Q: The target is a DUF4124 domain-containing protein from Marinobacter, possibly just one domain of it: MKGLLIPLLLLVTPITQAGAYRWVDENGQTHFGDRPPANAVADEVRLETAPPNLDAAASERKQRVSEFLEQSEKERAAREKNQAGQEARAAKLKAHCEALEARLKHLKSVSGIYRLNKEGERVFVNDEENERIRKEFRARVQSECEV

The starting design is a 67-residue minibinder: SDVIVALEIPTDDGVTTLRMTLDEARELIRELGPDGTVVFPYNDDDPDLPEEDRLYFSVPAAAVLAD

Where does it sit?

A: It covers a helical surface of the target, including Arg103, His106, Phe137 and Arg140, and pairs with the neighbouring strand at Tyr114. Every residue named here with a number above 67 is the target's, and the rest are the binder's. All structures and outcomes are predictions from a structural model, plausible but not verified by measurement.

Q: Does changing the binder's Ala66 to Trp raise binding?

A: It doesn't; predicted binding is flat. Either side chain, on the binder's second helix, only grazes the target's Lys105, so the large ring seems to find little to hold. The starting design remains the incumbent, the best so far.

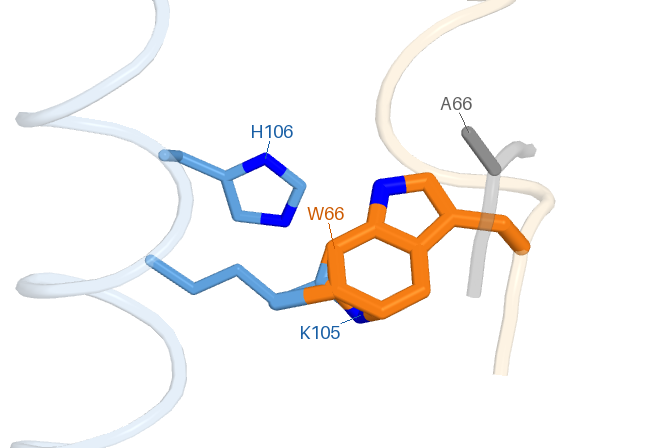
Ala66 to Trp near Lys105 and His106, with the old side chain gray, the new one orange and target residues blue. These views use one predicted model apiece and draw its polar contacts as dashes; the description keeps to bonds found in a majority of the models.

Q: Is Phe57 to Trp tolerated without loss of affinity?

A: Yes, and predicted affinity even improves greatly. From the binder's fourth strand, Phe57 lies against the target's Arg103, His106, Leu107, Val110 and Ile113. Trp exchanges His106 for Phe137, perhaps because its larger ring reaches further across this mostly hydrophobic patch. Although the binder's Tyr42 loses a hydrogen bond to the Ile133 backbone, Trp57 is carried forward.

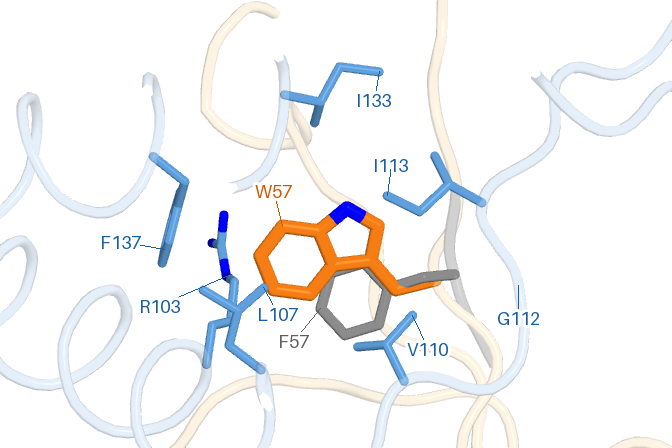
Phe57 to Trp among the target's Arg103, Leu107, Val110, Ile113 and Phe137.

Q: How is the thermodynamic favourability of binding affected by Asp44 to Ala with Asp45 to Ala?

A: It is predicted to fall sharply. These loop aspartates form salt bridges with the target's Arg103 and Arg140 respectively, while neither alanine keeps a lasting contact. Lost charge pairing is the likely cause, though the two shares cannot be separated. The incumbent stays.

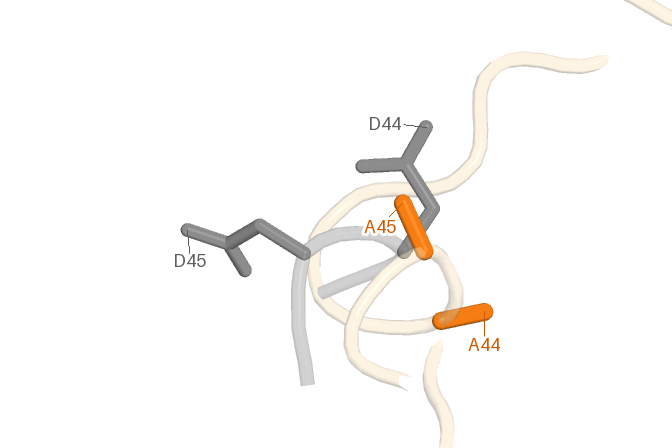
Asp44 to Ala and Asp45 to Ala, with the old binder laid onto the new pose and no target residue near enough to draw.

Q: Does Glu8 to Leu with Tyr56 to Ala raise binding?

A: It doesn't; it greatly lowers predicted binding. Glu8, on the first strand, forms a salt bridge with the target's Arg122. Tyr56 pairs backbone to backbone with Tyr114 and rests against both it and Leu116. The variant cannot be placed reliably, so its contacts are unknown. Losing the charge, the ring or both may be responsible, and neither change is kept.

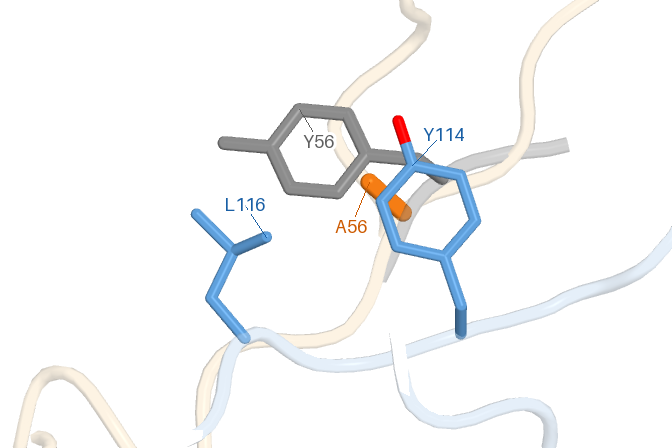
Tyr56 to Ala beside the target's Tyr114 and Leu116.

Q: Is Glu51 to Ile with Ala63 to Met tolerated?

A: No, modelled affinity is lost. Loop residue Glu51 brushes the target's Leu116, whereas Ile makes no stable contact. On the second helix, Met63 settles against Ser109, which Ala only skims, but the binder's Phe40 loses contact with Arg103. Neither change can be blamed individually, and both are dropped.

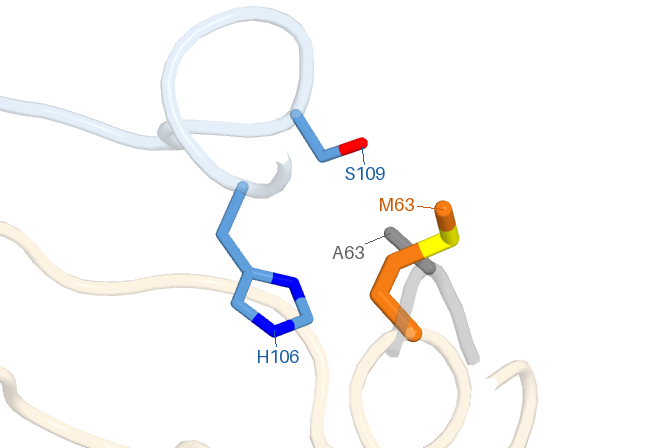
Ala63 to Met beside the target's His106 and Ser109.

Q: What does Glu52 to Phe do to the favourability of binding?

A: It goes down in the prediction. This loop glutamate lightly touches the target's Arg115 and Leu116, while Phe leans on Asn117 and Lys118. An acid may suit these polar, positively charged surroundings better than a hydrophobic ring. Glu52 stays.

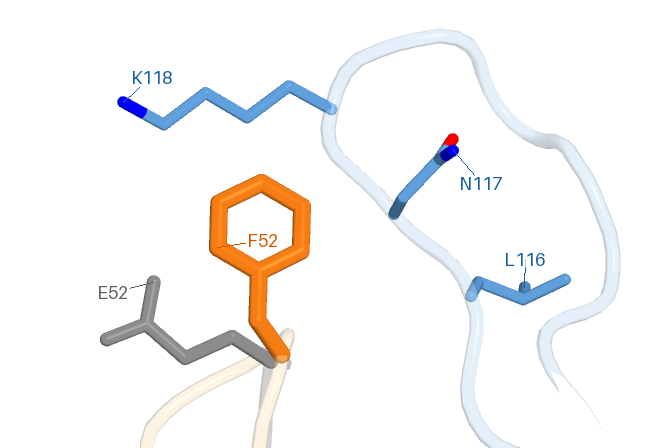
Glu52 to Phe near the target's Leu116, Asn117 and Lys118.

Q: Does Trp57 to Tyr strengthen binding?

A: It doesn't; computed binding is about level. Tyr keeps the target's Leu107 and Val110 but gives up Arg103, Ile113 and Phe137. Among other shifts, hydrogen bonds appear from the binder's Tyr42 to the Ile133 backbone and from Ser58 to Arg122, which may compensate. The incumbent keeps Trp57.

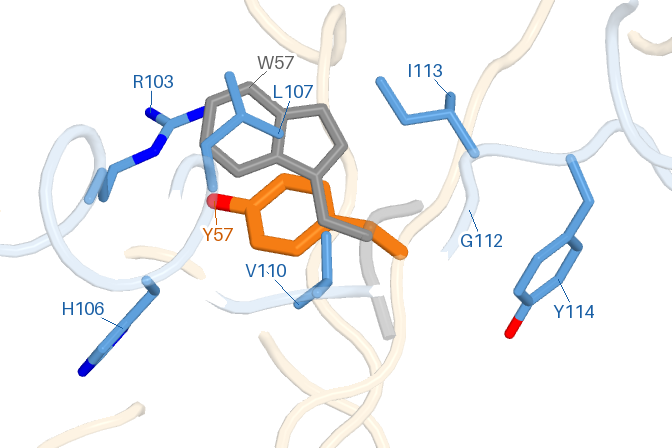
Trp57 to Tyr among the target's Arg103, His106, Leu107, Val110 and Ile113.

Q: Can the binder take Asp45 to Trp with Val59 to Tyr without losing affinity?

A: No, affinity is expected to drop. Trp45 replaces the salt bridge to the target's Arg140 with packing against His96, Leu100 and Arg140. On the fourth strand, Tyr59 adds His106 to valine's contacts with Ser109 and Val110, but the binder's Phe40 and Val64 both lose His106. The new packing apparently fails to repay these losses, and the incumbent holds.

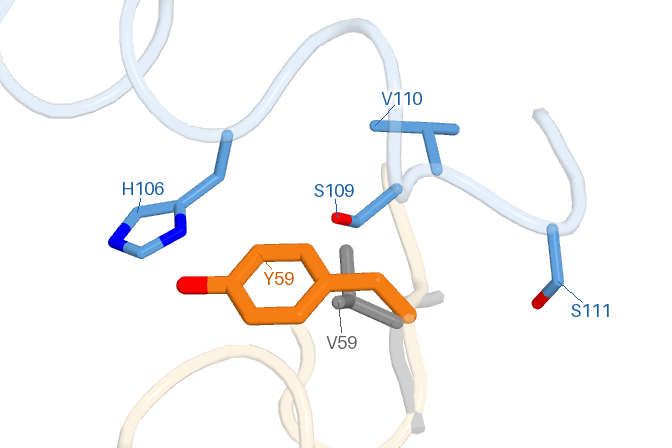
Val59 to Tyr beside the target's His106, Ser109, Val110 and Ser111.

Q: How does Phe40 to Lys affect the thermodynamics of binding?

A: Predicted binding becomes far less favourable. Phe40, on the third strand, sits against the target's Arg103 and His106; with Lys, no dependable arrangement of the complex emerges. Removing the ring and putting a positive charge near an arginine could both hurt. Phe40 is retained.

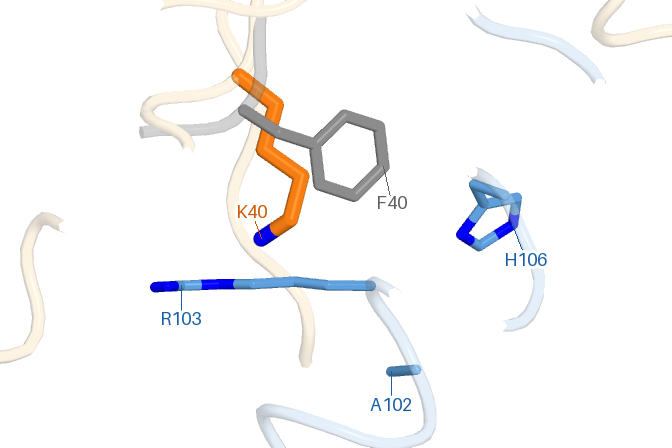
Phe40 to Lys near the target's Ala102, Arg103 and His106.

Q: Does Tyr42 to Leu raise binding?

A: It does, in the prediction. Both loop residues pack against the target's Ile133 and Phe137. Tyrosine's backbone hydrogen bond to Arg103 is absent in this model of Leu, but the binder's Trp57 gains packing against His106 and a hydrogen bond to its backbone. The smaller side chain may let its neighbours settle better. Leu42 joins Trp57 in the incumbent.

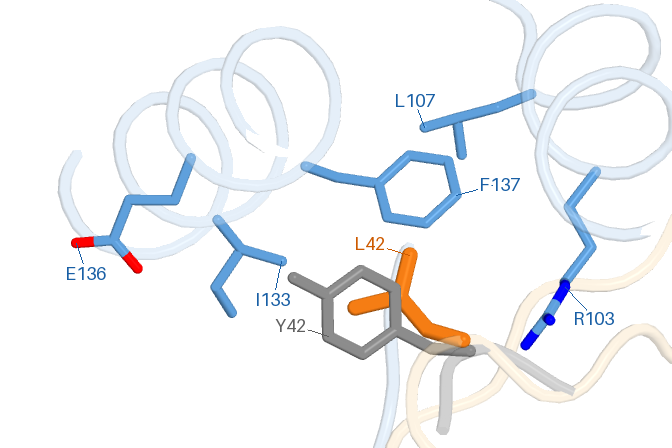
Tyr42 to Leu among the target's Arg103, Leu107, Ile133 and Phe137.

Q: Is Leu42 to Pro with Val59 to Ala tolerated?

A: No, computed affinity declines. Pro42 makes a backbone hydrogen bond to the target's Arg103 but leaves Ile133 and Phe137. Ala59 meets Ser109, where valine only grazes His106 and Ser111. Despite some gains elsewhere, the binder's Asp44 also loses its salt bridge. Lost hydrophobic packing may contribute, though neither change is isolated, and neither is kept.

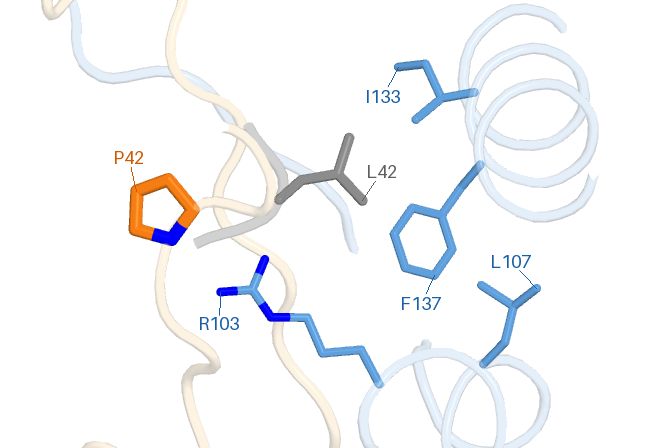
Leu42 to Pro near the target's Arg103, Leu107, Ile133 and Phe137.

Q: How does favourability respond to Leu42 to Phe with Asp44 to Glu?

A: It drops steeply in the model. Phe42 retains leucine's contacts with the target's Ile133 and Phe137, but the longer Glu44 fails to reproduce the salt bridge to Arg103. The binder's Trp57 loses His106, and Ser58 loses its hydrogen bond to Tyr114 while gaining bonds to Ser111. Together, the larger side chains may shift the binder. The incumbent stays.

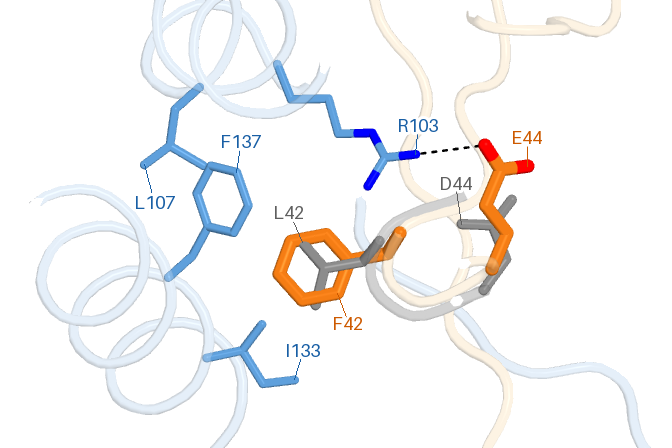
Leu42 to Phe and Asp44 to Glu with the target's Arg103, Leu107, Ile133 and Phe137.

Q: Does Val3 to Tyr improve binding?

A: It doesn't; it lowers predicted binding. This loop valine rests on the target's Ala99. Tyr keeps that contact and adds packing and a hydrogen bond with Arg103, so the contacts do not explain the loss. Val3 remains.

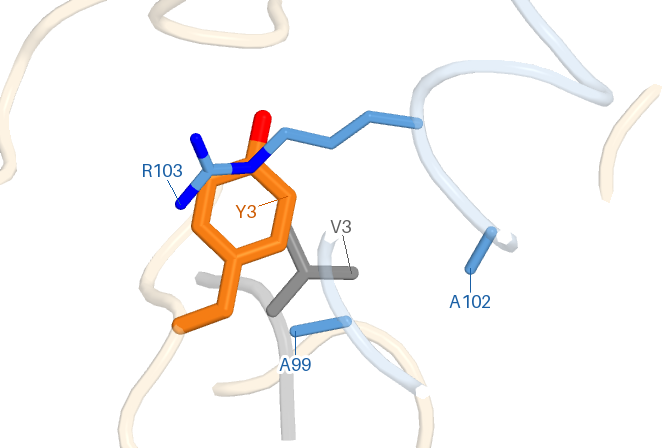
Val3 to Tyr beside the target's Ala99, Ala102 and Arg103.

Q: Is Pro10 to Asp with Glu51 to Asp tolerated?

A: Yes, with predicted affinity essentially unchanged. Neither the first-strand position 10 nor the loop position 51 holds the target steadily, before or after, which probably explains the indifference. The changes are not carried forward.

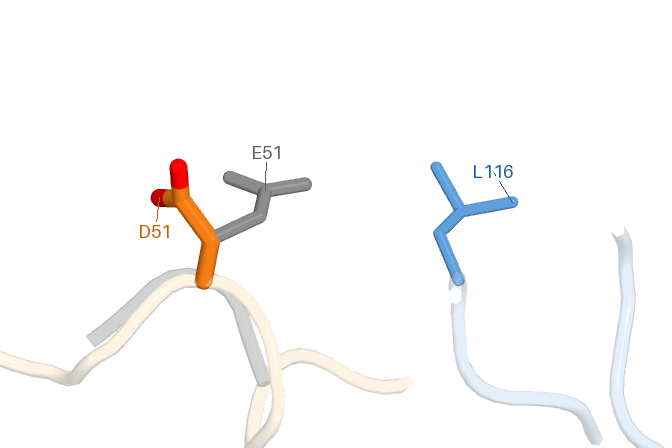
Glu51 to Asp near the target's Leu116.

Q: How is the favourability of binding affected by Ala63 to His?

A: It is about the same in the model. Both side chains only skim the target's His106 from the second helix, so the imidazole appears to add little. The incumbent keeps Ala63.

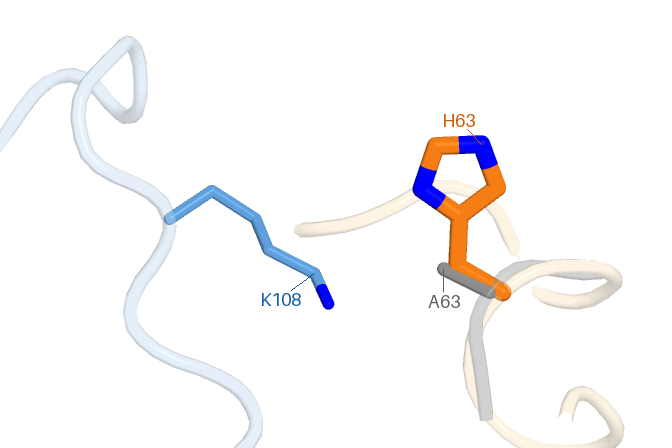
Ala63 to His near the target's Lys108.

Q: Does Pro41 to Asp with Trp57 to Phe raise binding?

A: It does, as modelled. Third-strand position 41 just brushes the target's Arg103 either way. Phe57 keeps Arg103, His106 and Leu107 and gains Val110, but gives up Ser111, Ile113 and the hydrogen bond to His106. The binder's Val59 also gains Val110, while Asp44 loses its salt bridge. These contacts offer no clear explanation. Extra negative charge near Arg103 may help, but Asp41 is not tried alone. Both changes enter the incumbent.

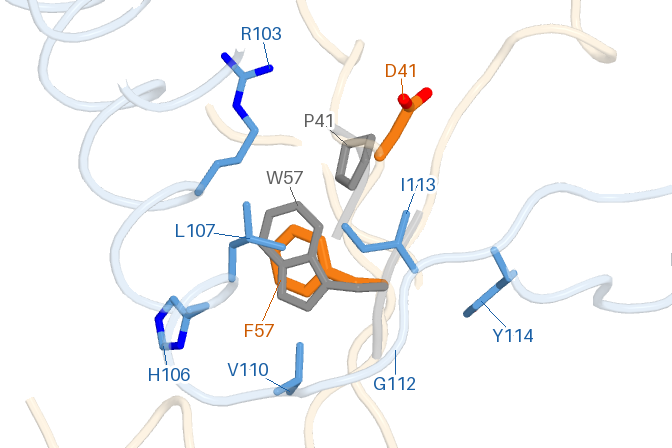
Trp57 to Phe and Pro41 to Asp with the target's Arg103, His106, Leu107, Val110 and Ile113.

Q: Is Leu42 to Phe tolerated on its own?

A: No, predicted affinity is lost. In this incumbent, Leu42 touches the target's Phe137 and makes a backbone hydrogen bond to Arg103. Phe adds Leu107, Ile113 and Ile133, but that bond passes to the binder's Asp41, and Asp45 loses a salt bridge to Arg103. The ring may push the acidic loop out of position. Leu42 stays.

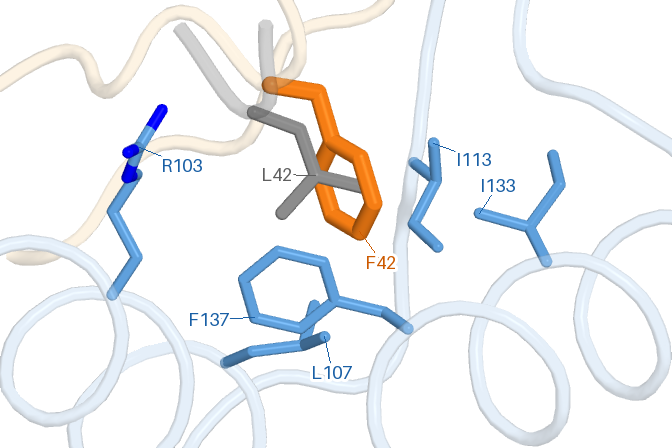
Leu42 to Phe among the target's Arg103, Leu107, Ile113, Ile133 and Phe137.

Q: Which design is best overall?

A: The one with Pro41 to Asp and Tyr42 to Leu, and position 57 back at Phe. It is predicted to bind far better than the start, with a confidently modelled interface: SDVIVALEIPTDDGVTTLRMTLDEARELIRELGPDGTVVFDLNDDDPDLPEEDRLYFSVPAAAVLAD

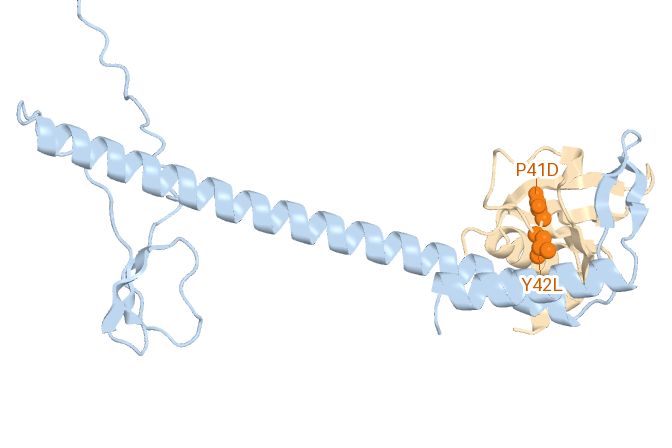
The whole final complex, with the target pale blue, the binder pale orange and the side chains that differ from the start as orange spheres.

Q: What does this target want from a binder?

A: The predictions favour a hydrophobic centre bordered by acids. The binder's Phe40 and Val64 cover the target's His106, and an aromatic residue at 57 lies against Leu107. Trp beats Phe there in the starting background and Tyr matches Trp, yet the best design has Phe alongside Asp41. At 42, by Phe137, Leu is favoured over Tyr or Phe. Leu55, Tyr56 and Ser58 hold the target's strand around Tyr114, while Glu8 pairs with Arg122, Asp45 with Arg103 and Arg140, and Asp67 with Lys105.

The predictions disfavour stripping the acids at 44 and 45 together, removing Glu8 and Tyr56 together, or putting Lys at 40. Added bulk at 3, 52, 63 or 66 brings no predicted gain, and rings at 3 and 52 cost predicted affinity even though they touch more of the target.